Q: How does an antibody hold a surface crowded with arginines and lysines, whose long, flexible side chains end in positive charges? The target is a winged helix-turn-helix domain-containing protein from Cyanophyceae, and the binder is an antibody Fv.

Target: MTYIKIITPTPGLNTKERVLQIIENRETGITIKEMSQKVNRPVSMLQICLKQLISAKKVRARKSKVSNNLIYYPRTN

Starting binder: VH: QVQLQESGPGLVKPSETLSLTCTVSGGSIRNRELSWVRQPPGKGLEWIGYIFDTGITNYNPSLKSRLTISVDMSKSQFSLTLSSATAADTAVYYCAREDSPSLSDALAYWGQGTLVTVSS VL: DIVMTQSPLSLPVTPGEPASISCRSSQSLVFIDGDNLLAWYLQKPGQSPQLLIYLASDRASGVPDRFSGSGSGTDFTLKISRVEAEDVGVYYCMQALQAPYTFGQGTRLEIK

Computed backbone of the complex, before any changes:
């Protein structure tokens, strides 16, 4: 029998705010794989957060020159 | 402040190799697009290519068969060679660097430019 | 290759008046995150190009706020709200969506 683990938000920051905080503290950029190592949430939730942050003009994405992976950066301004 | 300076011979004979070096000071060349751009006298700008500190290059197809861009991390330099020079290669050559990877490959820092004339 | 087309190629302007320069690309410059990978440069007489605008609308460090960029997709505009004598030079747009990166042919801004 497989259970879906539901992780409630910790007091203070929701997942989207935590994701943004991590990105803002990493000027060299972060991949979704690296993000998943820092945030104990499903990758699908992290992807939704990133899409929302991109829509809100808080985050930008670029394709790696070394791989085809997306790298996420803070928007300055 | 990041400063770029081109150096190399200003006169190149036809069929010989055009060779230039860009020295970067006041900032890192790590994880940055390091680009060459040229401008024939009285004409517009033409992108030549870029190199990353990993050695990955991307060249303008119009020049690719004659073009090599290289980087020397220990000297904070990157270089351009263009073999089989012709009069069409006469131009002011600029080196340029992006500010950061998050600024979408815009060329934030430029050297002063150096004129290379291809003539006998 | 993505072809970049500027208009006008020559732009005489009275000091203190606005100026507008158009740049069109042969294909969309929108990247997956919605950014337009389009930059504007000014080359003043006898100088190297200098970055004015990146990502179509973001001003580079030290660029006065009288310069603004706008547009999306294939149509882009650089505006100068009040032209000053120091704004004389040739303006270039450049796309950095895909190699080879390409410039427009330039717009020469002159004081009349």

A: In principle, it can pair with the charged tips or pack against the hydrocarbon stems. Here the strand bearing target Arg60 and Arg62, with Lys65 and Arg75 in nearby loops, offers both options. Every structure and outcome here is computed, with nothing measured. Numbering is sequential along each chain, not by antibody convention, and "the parent" means the best design so far.

Q: What is your best estimate for heavy-chain Arg30→Ser together with light-chain Leu37→Phe?

A: Much stronger binding, by this estimate. In CDR-L1, Leu37 only grazes target Arg62, whereas Phe37 packs against it, and heavy-chain Leu103 gains a backbone hydrogen bond to that arginine. Position 30 makes no steady contact either way. An aromatic face suits arginine, but this pairing cannot apportion credit. The candidate becomes the parent.

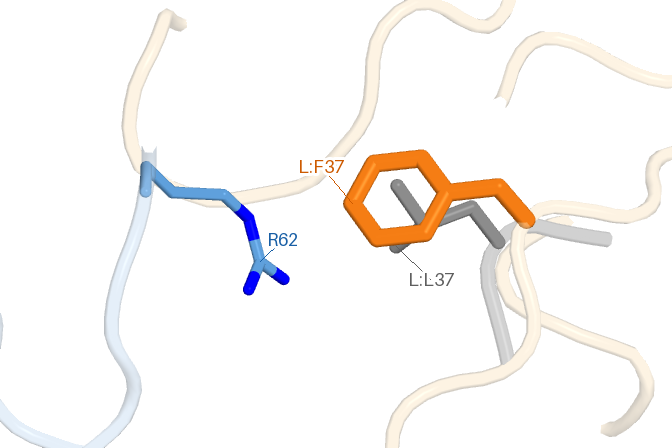
Light-chain Leu37→Phe beside Arg62, with the old side chain gray, the new one orange and the target blue. The close-ups each come from a single predicted structure, whose polar contacts are dashed; the description keeps to bonds found in a majority of the models.

Q: Would light-chain Asp58→Thr strengthen the grip?

A: No, predicted binding stays roughly where it was. This CDR-L2 aspartate hydrogen-bonds to target Asn77, while threonine makes no lasting contact. That bond to the target's last residue seems dispensable. The parent stays.

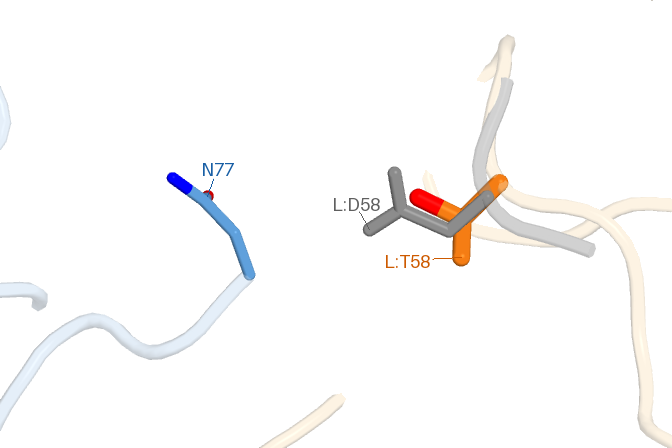
Light-chain Asp58→Thr with target Asn77.

Q: Sort light-chain Asp33→Met: stronger binder, weaker binder, or no change.

A: A much weaker binder, as modelled. Asp33, in CDR-L1, forms salt bridges with target Arg62 and Arg75, hydrogen-bonds to the Ala61 backbone, and rests against Ile54 and Arg60. Methionine offers no charge for that network, and the candidate has no reliable pose. It is dropped.

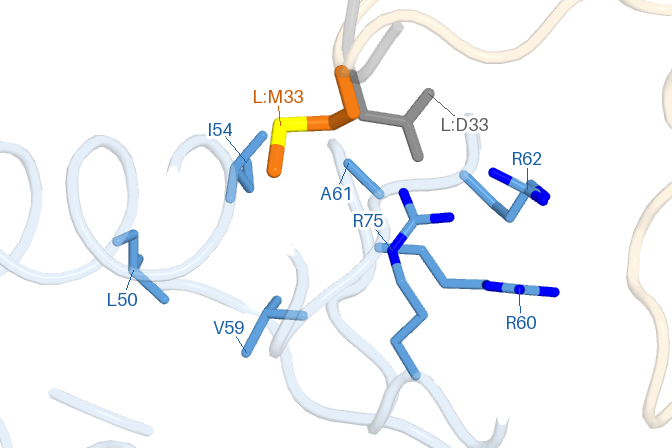
Light-chain Asp33→Met overlaid on the parent's pose, near target Ile54, Ala61, Arg62 and Arg75.

Q: What's the verdict on heavy-chain Ser102→Thr with light-chain Asp35→Asn?

A: Unfavorable: far weaker predicted binding, so neither is kept. In the parent, Ser102 of CDR-H3 makes a backbone hydrogen bond to target Arg60 and lies against Tyr73, while Asp35 of CDR-L1 pairs with Arg62 and Arg75. The candidate cannot be placed with confidence. Added bulk or lost charge could be responsible.

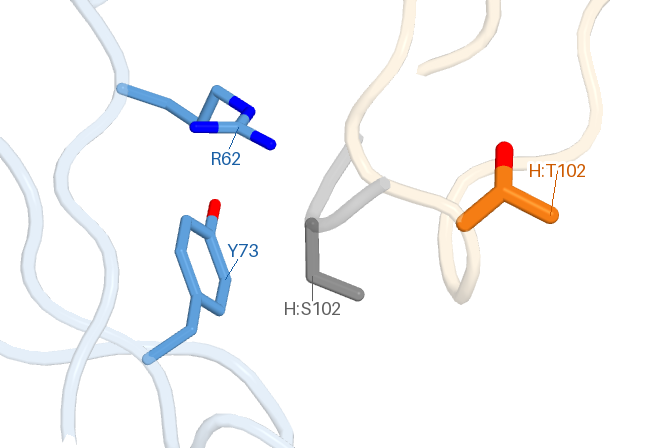
Heavy-chain Ser102→Thr overlaid on the parent's pose, with target Arg62 and Tyr73.

Q: Do you estimate that light-chain Asp33→Ala strengthens, weakens or preserves binding?

A: Weakens it greatly, by this estimate, and no dependable pose emerges. Alanine is small, so crowding by methionine is unlikely to be the whole story. Both lack the carboxylate that engages target Arg62 and Arg75. Asp33 stays.

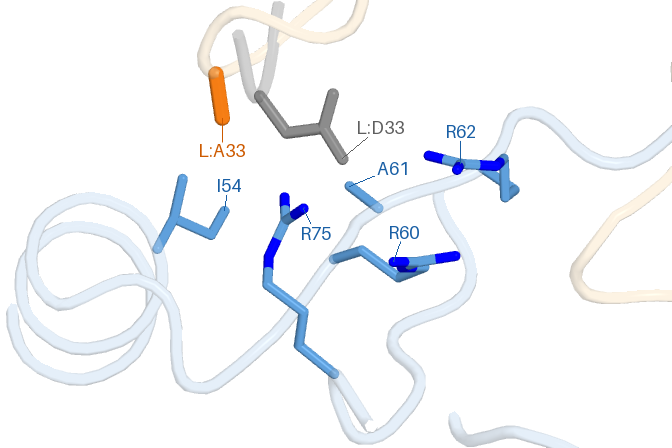
Light-chain Asp33→Ala overlaid on the parent's pose, near target Ala61, Arg62 and Arg75.

Q: Would light-chain Asp33→Ser tighten the hold?

A: No, the predicted hold is far weaker, again without a settled pose. Serine can hydrogen-bond, but a short, neutral hydroxyl apparently cannot replace a charge shared between two target arginines. The parent stands.

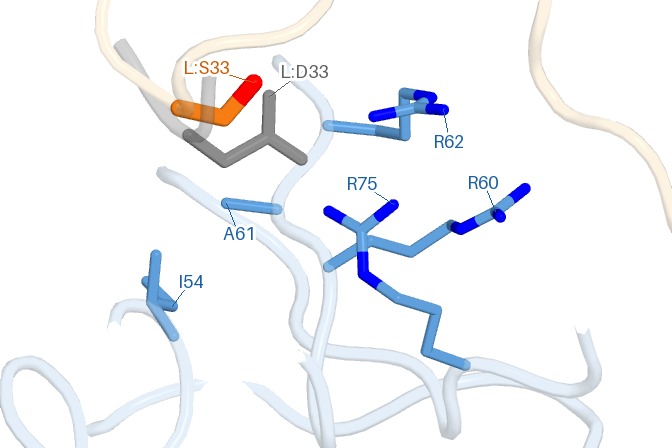
Light-chain Asp33→Ser overlaid on the parent's pose, near target Ala61, Arg62 and Arg75.

Q: Which bin takes heavy-chain Ile56→Thr: stronger, weaker or unchanged?

A: Stronger, as predicted, and it becomes the parent. Ile56 in CDR-H2 packs against target Val66, while threonine only brushes Val66 and Lys65. Elsewhere, light-chain Phe31 gains contact with target Leu70, and the bond to Asn77 disappears. A smaller, more polar residue may suit this edge, though the contacts do not clearly explain the gain.

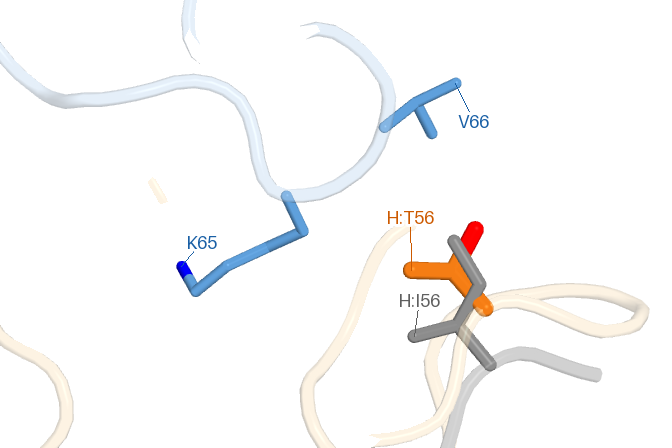
Heavy-chain Ile56→Thr beside target Lys65 and Val66.

Q: What's the verdict on heavy-chain Thr56→Phe plus light-chain Asp33→Val?

A: Unfavorable: much weaker computed binding, with no trustworthy pose. Phenylalanine adds bulk near target Val66, and valine gives up the salt bridges to Arg62 and Arg75. Losing Asp33 could account for this alone, so Phe56 cannot be judged. Both are discarded.

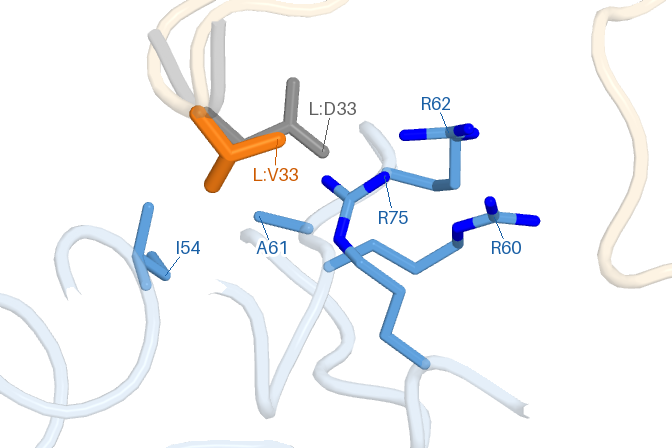
Light-chain Asp33→Val overlaid on the parent's pose, near target Ala61, Arg62 and Arg75.

Q: What do you estimate for light-chain Phe37→Leu?

A: Binding weakens sharply, by this estimate. Leucine scarcely reaches target Arg62, and heavy-chain Leu103 loses its backbone hydrogen bond there. A new bond from light-chain Tyr101 to target Lys65 does not compensate. Because heavy-chain Ser30 remains, this reversal isolates the value of Phe37, whose flat ring probably supports the arginine. Phe37 is retained.

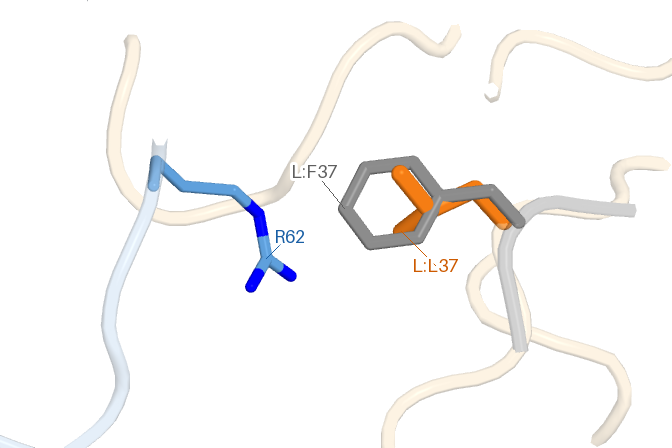
Light-chain Phe37→Leu beside target Arg62.

Q: Would heavy-chain Glu98→Tyr with light-chain Leu55→Ile strengthen the grip?

A: No, predicted binding is about the same. Before and after, position 98 in CDR-H3 only skims target Lys65, and position 55 in CDR-L2 skims Arg60 and Arg62. Heavy-chain Asp105 switches its salt bridge from Lys65 to Arg62, with no evident net benefit. Neither substitution is kept.

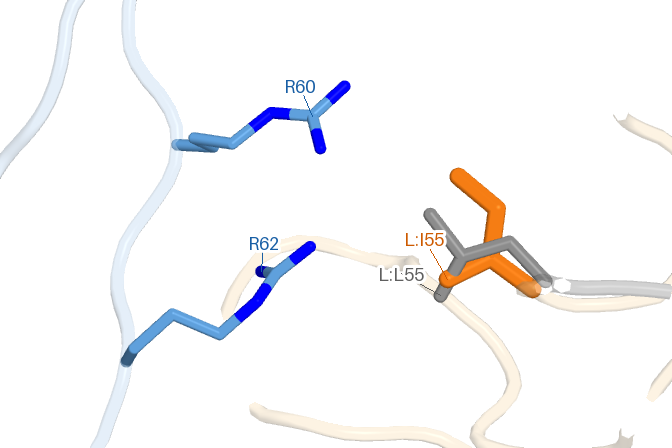
Light-chain Leu55→Ile, from the paired candidate, with target Arg60 and Arg62.

Q: Sort light-chain Leu55→Ile on its own.

A: No real change in modelled binding. Both isomers sit at the fringe of target Arg60 and Arg62, where moving a methyl branch seems to matter little. The parent is unchanged.

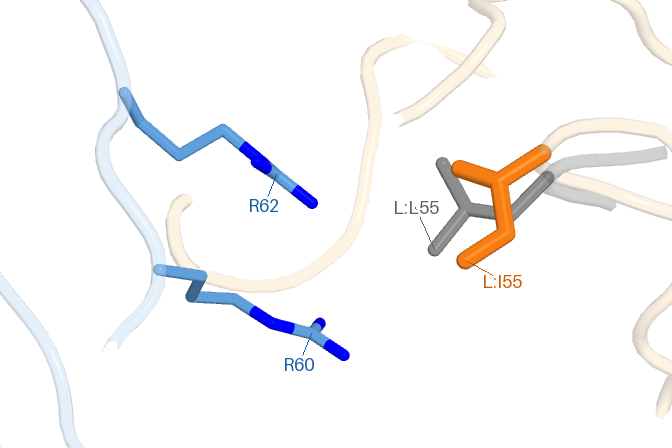
Light-chain Leu55→Ile alone, with target Arg60 and Arg62.

Q: What's the verdict on heavy-chain Glu33→Gln?

A: Indifferent: no real predicted change. This CDR-H1 glutamate both packs against target Lys65 and forms a salt bridge with it. Glutamine keeps only the packing, so the charge appears optional, perhaps because heavy-chain Asp105 also pairs with that lysine. Glu33 remains.

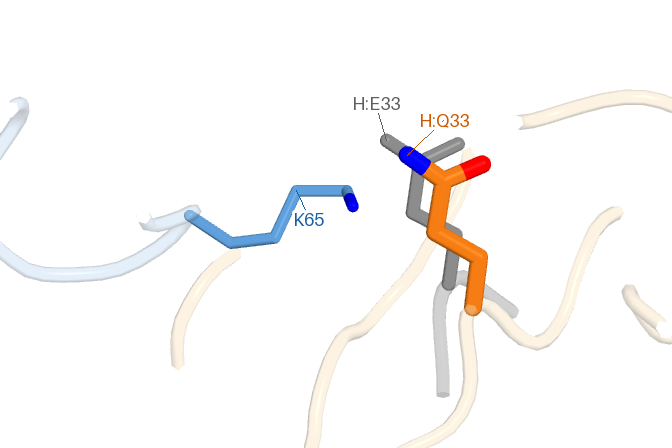
Heavy-chain Glu33→Gln beside target Lys65.

Q: What is your estimate for light-chain Asp35→Asn alone?

A: Far weaker binding, by this estimate. In the current parent, Asp35 bridges target Arg60, Arg62 and Arg75. Asparagine has nearly the same shape, yet yields no convincing pose, which points to charge as the requirement. This loss could also explain the earlier result with heavy-chain Ser102→Thr. Asp35 stays.

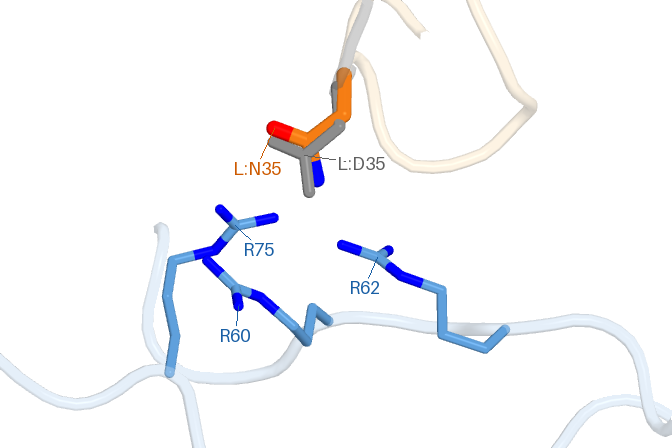
Light-chain Asp35→Asn overlaid on the parent's pose, with target Arg60, Arg62 and Arg75.

Q: Would light-chain Asp33→Ala with light-chain Leu55→Phe improve the hold?

A: No, predicted binding is much weaker, and the pose is uncertain. Leu55 has only glancing contact with target Arg60 and Arg62, and a ring there evidently does not make up for Asp33's missing salt bridges. Phe55 alone remains untested, and the parent stands.

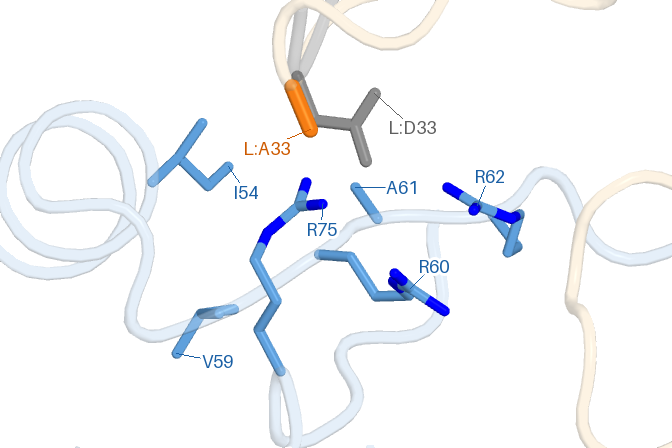
Light-chain Asp33→Ala, from the paired candidate, overlaid on the parent's pose near target Arg60, Arg62 and Arg75.

Q: Sort heavy-chain Arg32→Gln: stronger, weaker or unchanged.

A: A stronger binder, as computed, and the new parent. Neither residue at this CDR-H1 position touches the target steadily. In CDR-H3, however, Leu103 now packs against target Arg60, Arg62 and Tyr73, while Ser102 loses its contacts. Removing a positive charge may ease repulsion or let that loop resettle, but either explanation is an inference.

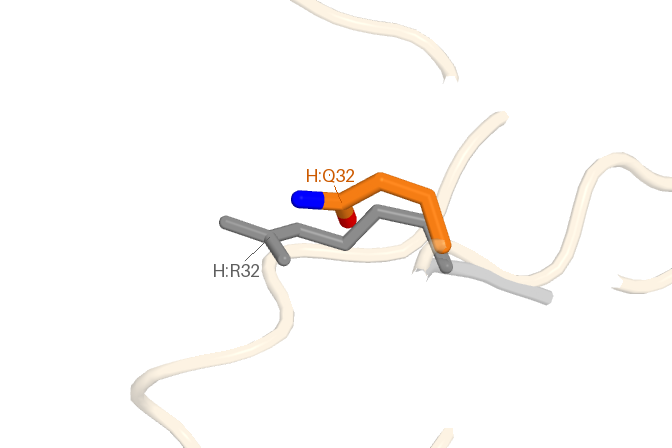
Heavy-chain Arg32→Gln, with no target residue close enough to be drawn.

Q: Which design is best overall?

A: That last candidate, carrying heavy-chain Arg30→Ser, Arg32→Gln and Ile56→Thr, plus light-chain Leu37→Phe. It is predicted to bind far better than the start, although its modelled interface is only moderately confident.

Final binder: VH: QVQLQESGPGLVKPSETLSLTCTVSGGSISNQELSWVRQPPGKGLEWIGYIFDTGTTNYNPSLKSRLTISVDMSKSQFSLTLSSATAADTAVYYCAREDSPSLSDALAYWGQGTLVTVSS VL: DIVMTQSPLSLPVTPGEPASISCRSSQSLVFIDGDNFLAWYLQKPGQSPQLLIYLASDRASGVPDRFSGSGSGTDFTLKISRVEAEDVGVYYCMQALQAPYTFGQGTRLEIK

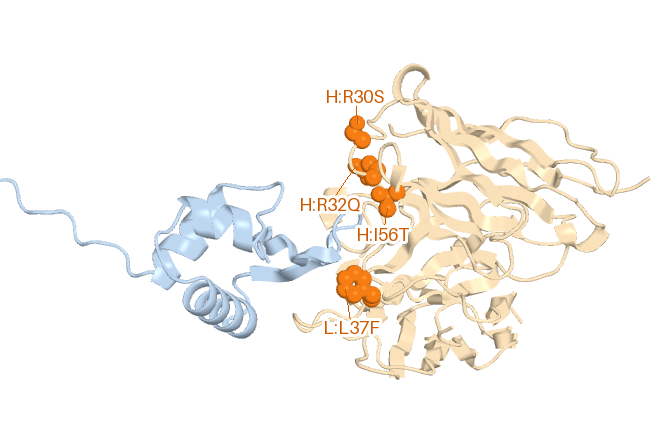
The final complex, with the target pale blue, the binder pale orange and side chains that differ from the start as orange spheres.

Q: What does this target want from a binder?

A: The predictions favor aspartates at light-chain 33 and 35, facing the target's Arg60, Arg62 and Arg75 cluster, and an aromatic ring at light-chain 37 against Arg62. Around that core, heavy-chain Leu103 covers the arginines and Tyr73, while light-chain Phe31 and Ile32 meet target Leu70, though none of these three was varied.

Heavy-chain Tyr50, Phe52, Glu33 and Asp105 surround target Lys65, where the charge on Glu33 seems expendable. The predictions also prefer threonine to isoleucine at heavy-chain 56, and glutamine to arginine at heavy-chain 32. Above all, they argue against neutralizing either CDR-L1 aspartate or returning light-chain Phe37 to leucine.